Designing a minibinder for the sheet face of a cupin

A flat β-sheet offers a binder no deep pocket to fill. Its exposed nonpolar side chains need covering, while the backbone groups along its edge and in its loops need hydrogen-bond partners if they are to give up water. That is the problem posed by this site on a cupin from an Acidobacteriota bacterium, approached here with a 70-residue minibinder. All structures and outcomes below are computed, and no affinity has been measured.

The target sequence is MMSRKIVAGSRALIAQVYLKQGALVPLHAHESEQLTYVLQGSLRVVVDGEEAIVRAGEVVHIPSGIAHQAEALADTLELDVFSPVREDWLVDRLDGDG

The starting binder is MKIYRLPKSTYKRMAEFFSELSDEETEELLRASIEALEKLAEQEGSTVADVIEALEEVWEEFLRKREERR

Predicted structure:
Amino acid sequence: MMSRKIVAGSRALIAQVYLKQGALVPLHAHESEQLTYVLQGSLRVVVDGEEAIVRAGEVVHIPSGIAHQAEALADTLELDVFSPVREDWLVDRLDGDG
Amino acid sequence: MKIYRLPKSTYKRMAEFFSELSDEETEELLRASIEALEKLAEQEGSTVADVIEALEEVWEEFLRKREERR
């Protein structure tokens, strides 16, 4: 359902993420601020209880500590930028334990 | 919730090339991207718009160099 290519620096992490249609990133929160670019496809996101559809060519900003979830409405290619680095992504946890 | 919209011509070209990159090219591009982000992070007061702009510059240069090698 999902594949990731991750590069981390000392202060930021960037990942290319491919999601198969129907993939669900369950509700979670983390200290890192997040930018999510949707390059192809679309996501249904819920951020702090507010729902929106993020389409190709759009970037959503998720502030530090704000609960969010996402569902791929089509096969989706996205870039995720986190600052500071998300340590849990370096340990390859799939449950969103963050 | 804040959603930013990229220029139509920019994102379409970027999306097409991202999907065509090999694994090695993708890692190289992501590494160049993180270098730019780390440099921007050394400067206090960077905005989301500054980040988006910095990444666009890295990606366009990468694609230009890729086209020149072909």

The binder begins with a short strand, whose Lys2, Tyr4 and Leu6 pair through their backbone with target His61, Val59 and Gly57. Three helices follow. The first lies near target Leu39, the second runs past target Val7 and Ile14 to the loop around Arg11, and the third covers target Leu35 and Tyr37. Each candidate is compared with the template, meaning the best design so far. Mutations are always in the binder, and because they come in groups, their individual effects are usually uncertain.

The first candidate, Met1→Leu with Ala15→Pro, ranks lower than the starting design. Leu1 gains a backbone hydrogen bond to target Glu50 but loses target Val45 and Val60. Pro15 gives up alanine's contacts with target Leu39 and Gln40, and the binder shifts position. Proline lacks the amide hydrogen a helix needs, so it may disturb the first helix. The template is unchanged.

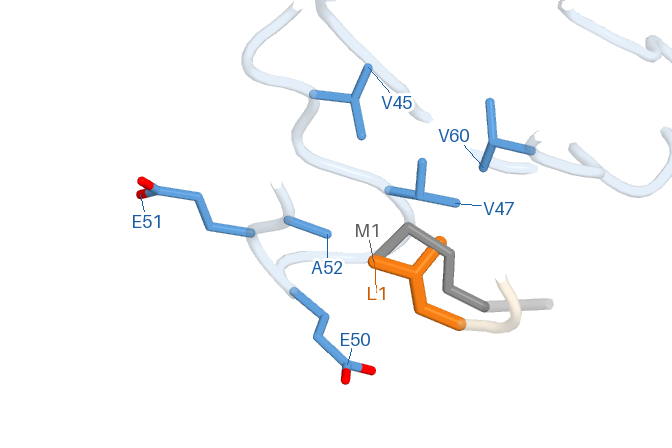
Met1→Leu beside target Val45, Val47, Glu50 and Val60, with the old side chain gray, the new one orange and target residues blue. Only one of the repeated predictions is pictured each time, with dashes for its possible hydrogen bonds; the text follows the consensus of the predictions, so the two can differ.

Leu30→Met, Ala41→Val and Ile52→Val together underperform in silico and are dropped. Met30 reaches target Ile6, Ala15 and Gln16 but leaves Lys5, while Val41 stays against target Arg11 without the backbone hydrogen bond. The shorter Val52 no longer covers target Val59. Extra reach in one place apparently fails to repay these losses.

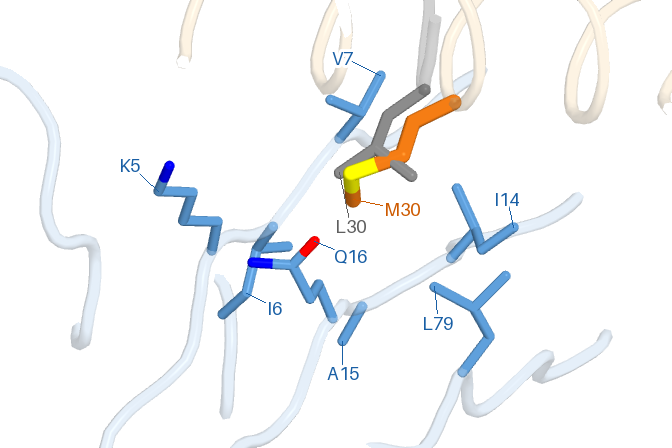
Leu30→Met among target Lys5, Ile6, Val7, Ile14, Ala15 and Gln16.

Arg5→Lys with Tyr11→His is superior by the score and becomes the template. Lys5 still touches target Glu58, though arginine's salt bridge is gone. Tyr11 lay against target Ala56 and Gly57; His11 keeps both, adds Leu39 and Tyr37, and hydrogen-bonds to the latter. A compact ring with polar nitrogens plausibly suits this mix of nonpolar surface and hydrogen-bonding groups, making histidine the likelier contributor.

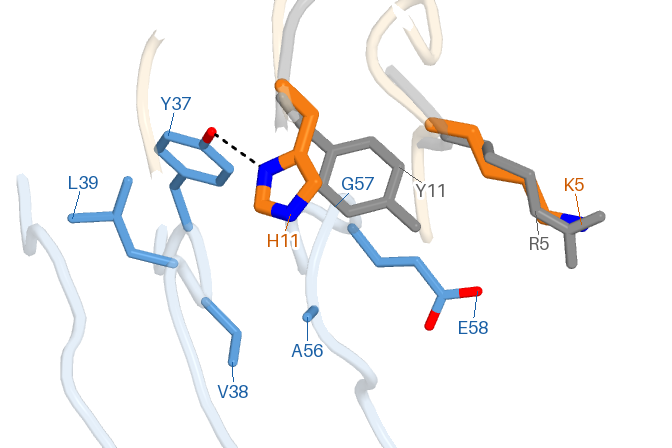
Tyr11→His and Arg5→Lys with target Tyr37, Leu39, Ala56, Gly57 and Glu58.

The pair Ile3→Tyr and Leu55→Met is predicted to be severely damaging and is discarded. Ile3 rested on target Glu58 and Val60, in the strand the binder pairs with, whereas Tyr3 lies on target Ala52 and Val54. Binder Met1 also loses some of its hold. Position 55 only grazes the target with either side chain, so the misplaced ring is a reasonable suspect, although a change in the binder's own packing could contribute.

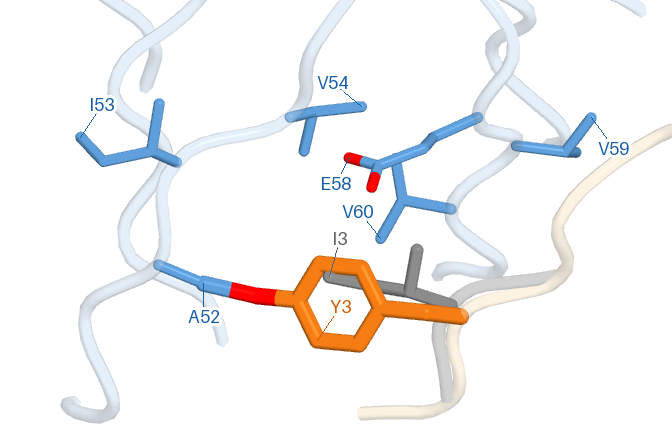
Ile3→Tyr near target Ala52, Val54, Glu58 and Val60.

With Ala15→Val and Phe18→Tyr, the candidate ranks lower, and the template stands. Tyr18 keeps phenylalanine's contacts with target Gln16, Leu39, Leu77 and Leu79 and adds a hydrogen bond to Gln16. Position 15 remains marginal, and binder Ile52 slips off target Val59. A new hydrogen bond is no guarantee of progress: the hydroxyl may be costly to bury among leucines, or valine may sit poorly in the helix.

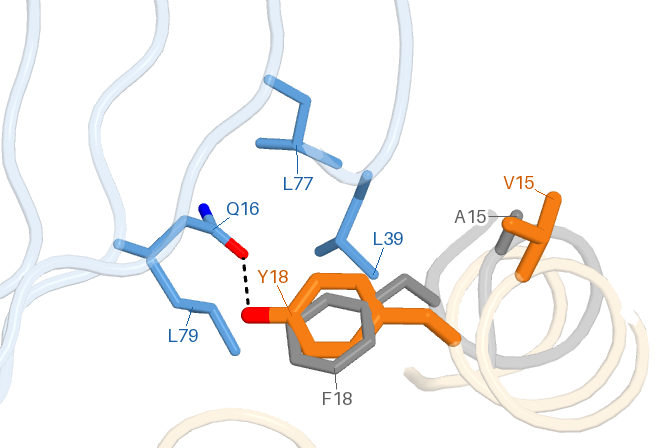
Phe18→Tyr and Ala15→Val with target Gln16, Leu39, Leu77 and Leu79.

Combining Phe18→Leu, Ile34→Val and Gln43→Arg is inferior by the score, so none is kept. Of the ring's former partners, Leu18 reaches only target Leu39. Val34 holds target Val7 and Ile14 but releases Ala12 and Leu13, and position 43 has no stable contact before or after. Thinner coverage of the nonpolar face is the likely cost.

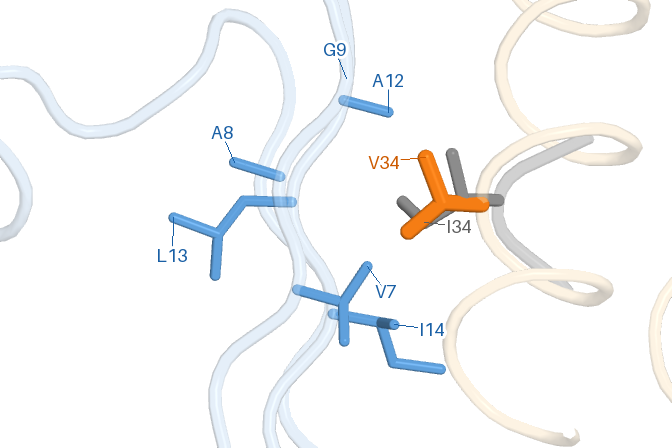
Ile34→Val beside target Val7, Ala12, Leu13 and Ile14.

Tyr4→Leu, Ile52→Leu and Leu55→Ala underperform badly in silico and are set aside. Leu4 preserves the backbone pairing with target Val59, Leu52 still covers that residue, and Ala55 loses only a glancing touch on target Val81. These contacts do little to explain so large a drop. The replaced side chains may support the binder's own fold.

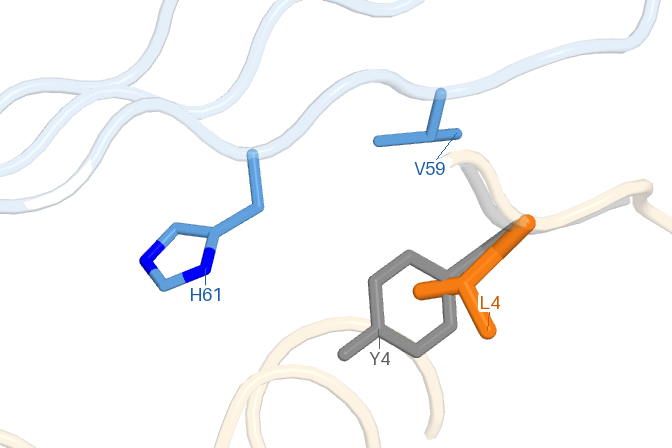
Tyr4→Leu next to target Val59 and His61.

Lys8→Glu with Ala41→Met outperforms the template in silico and replaces it. Position 8 has no lasting target contact in either form. Ala41 in the template simply touched target Arg11, while Met41 also restores the backbone hydrogen bond seen at the start. A flexible, unbranched side chain may lie comfortably along arginine's hydrocarbon stem, though the charge reversal could help indirectly.

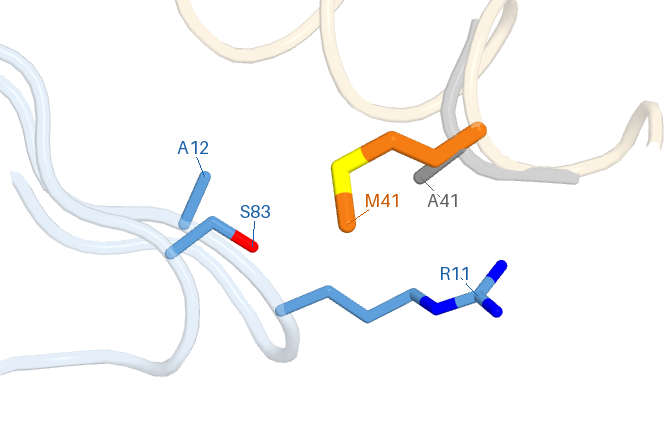
Ala41→Met with target Arg11, Ala12 and Ser83.

His11→Tyr and Leu30→Val rank far lower and are not retained. Tyr11 falls back to target Ala56 and Gly57, losing Leu39 and the hydrogen bond to Tyr37. The shorter Val30 keeps target Val7 and Ile14 but misses Lys5. This reversal supports the case for histidine, although the valine may share the blame.

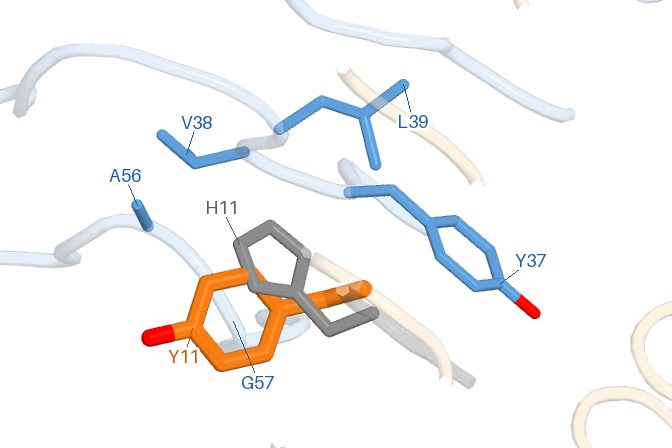
His11→Tyr among target Tyr37, Leu39, Ala56 and Gly57.

Met1→Pro with Ser19→Asn is predicted to be advantageous, and both enter the template. Pro1 keeps target Val47, Glu50, Ala52 and Val60, giving up Val45 and a backbone hydrogen bond to Glu50. Asn19 brushes target Gln40 and Leu77, where serine had no steady partner. The contacts show no obvious gain, but a rigid ring at the chain's start may cover this patch with less loss of freedom.

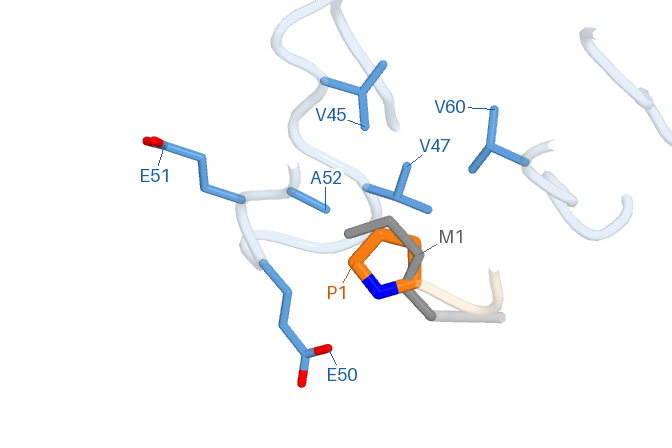
Met1→Pro beside target Val45, Val47, Glu50, Ala52 and Val60.

Pro1→Leu with Ile34→Val is inferior by the score, leaving the template as it is. Leu1 again fails to reach target Val60. Val34 loses target Ala12, which binder Leu37 now touches, and keeps Val7, Leu13 and Ile14.

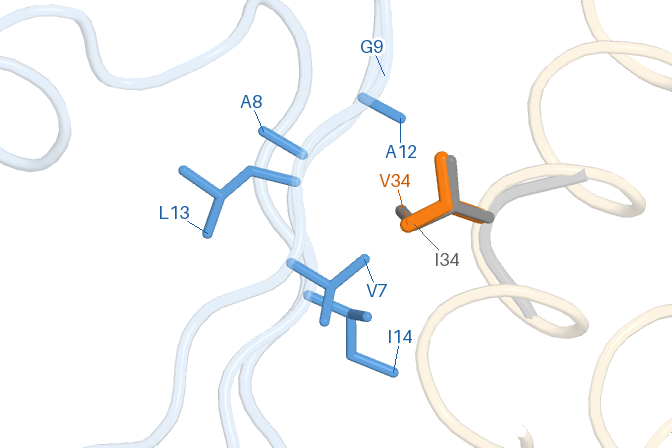
Ile34→Val with target Val7, Ala12, Leu13 and Ile14.

Ile34→Val with Glu44→Pro is predicted to be tolerated, ranking about level with the template, which stays. Val34 makes the same contacts as in the previous candidate, and position 44 sits in a loop without stable target contact. Unless Pro44 hides a cost, valine is acceptable here, which points to Leu1 as the earlier liability.

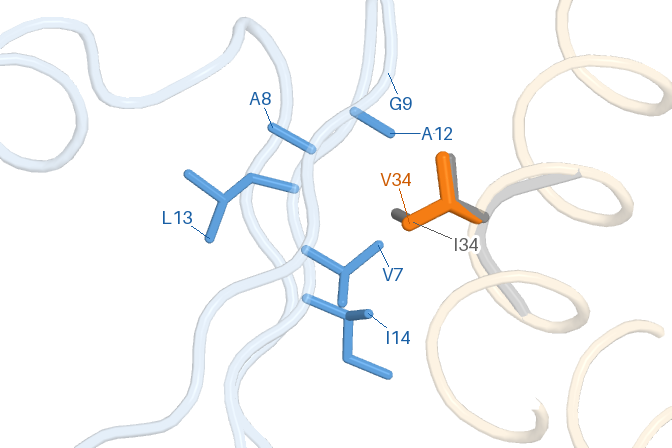
Ile34→Val near target Val7, Gly9, Ala12 and Ile14.

Leu6→Phe and Ile34→Glu come out roughly even by the score and are not adopted. Phe6 retains target Tyr37 and the backbone bond to Gly57, and adds Val59. Glu34 trades target Ala12 and Leu13 for Ala8 and a hydrogen bond to the Gly9 backbone, while staying on Val7 and Ile14. Position 34 seems to straddle nonpolar sheet and polar loop, though the two mutations could also offset each other.

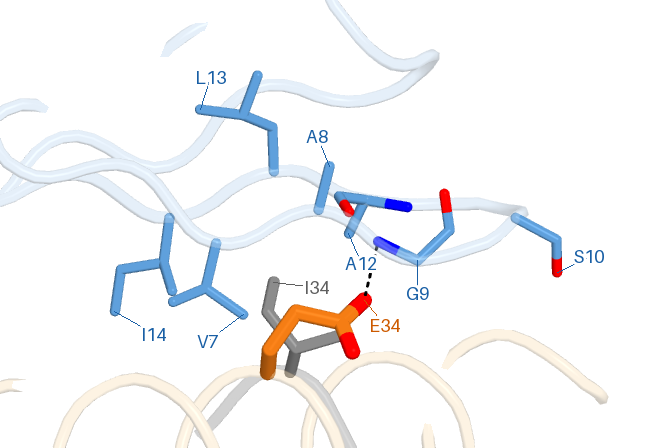
Ile34→Glu with target Val7, Ala8, Gly9 and Ile14.

The set Glu56→Val, Glu60→Ala and Phe62→His ranks higher and becomes the template. None of these third-helix positions contacts the target steadily, before or after. Elsewhere, binder His11 gains a hydrogen bond to the target Leu39 backbone and binder Asp23 returns to target Lys5, while binder Phe18 leaves target Gln16 and Leu77. The benefit is presumably indirect, through the binder's charge or the seating of its helices.

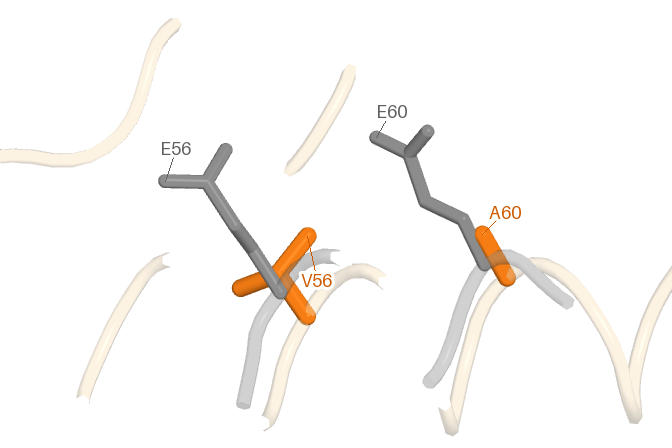
Glu56→Val and Glu60→Ala, with no target residue near enough to be drawn.

Leu6→Ile, Leu37→Tyr and Glu38→Arg are far inferior by the score and are abandoned. Ile6 adds packing on target Gly57 and Val59, and Tyr37 of the binder reaches target Val81 and Ser83 and hydrogen-bonds to Glu33. Arg38, however, only skims the loop where Glu38 bonded to the backbone of target Ser10, Arg11 and Ala12. A carboxylate can accept hydrogen bonds from backbone amides; arginine cannot, and it brings positive charge near target Arg11. That loss probably outweighs the added contacts.

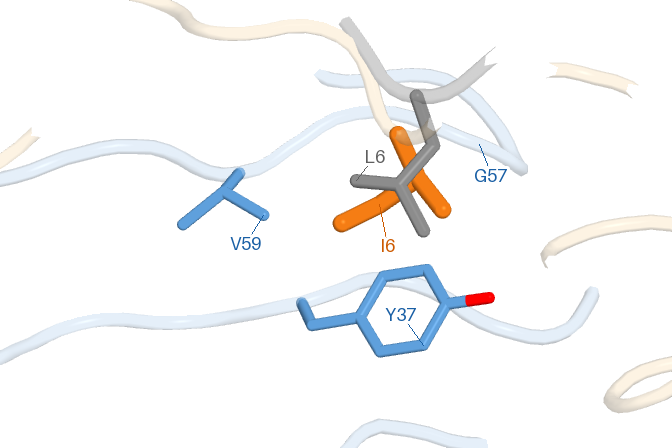
Leu6→Ile with target Tyr37, Gly57 and Val59.

Lys2→Tyr, Glu38→Trp and His11→Trp are predicted to be highly damaging, and the template remains. Tyr2 keeps its backbone pairing and adds packing on target His61. Trp11 still covers target Tyr37, Leu39 and Gly57 but forms none of histidine's hydrogen bonds, and Trp38 touches target Arg11 without bonding to the loop. Bulk appears to be a poor substitute for well-placed polar groups.

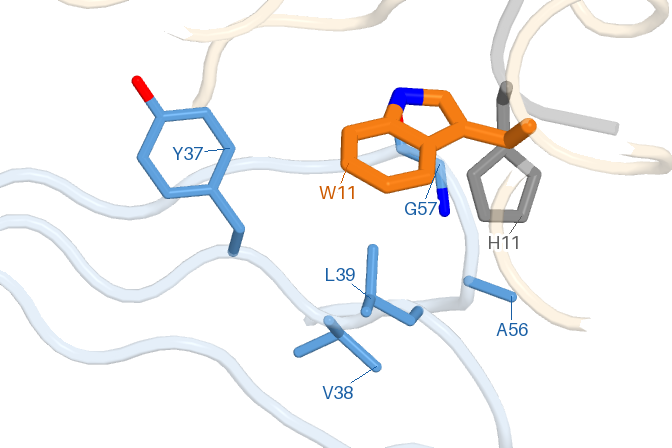
His11→Trp among target Tyr37, Leu39, Ala56 and Gly57.

The best design overall is therefore the template made by Glu56→Val, Glu60→Ala and Phe62→His, which also carries Met1→Pro, Arg5→Lys, Lys8→Glu, Tyr11→His, Ser19→Asn and Ala41→Met. It ranks far above the start, and its interface is predicted with confidence.

Its sequence is PKIYKLPESTHKRMAEFFNELSDEETEELLRASIEALEKLMEQEGSTVADVIEALVEVWAEHLRKREERR

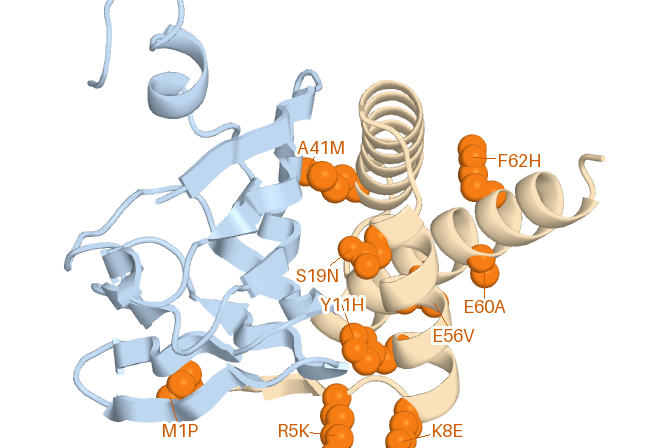
The whole final complex, with the target pale blue, the binder pale orange and side chains that differ from the start as orange spheres.

For this target, the predictions favor a binder strand paired with target Gly57, Val59 and His61, with compact nonpolar side chains, Pro1 and Ile3, over target Val60. They favor two polar anchors: His11, bonding to target Tyr37 and the neighboring backbone, and Glu38, bonding to the backbone of the Ser10 to Ala12 loop. Around these, the preferred designs cover the sheet with nonpolar groups, placing Phe18 on target Leu39 and Leu79, Leu30 on Val7 and Ile14, Val48 and Val51 on Leu35, Ile52 on Val59, and Trp59 on Tyr37 and Leu79. Met41 lies along target Arg11, and binder position 34 appears more forgiving.

With the caution that mutations were tested in groups, the predictions argue against larger rings at binder positions 3 and 11, replacing the carboxylate at 38, proline within the first helix, and shrinking the side chains at 18, 30, 52 or 55. They favor preserving the anchors and the binder's internal packing over simply adding contacts.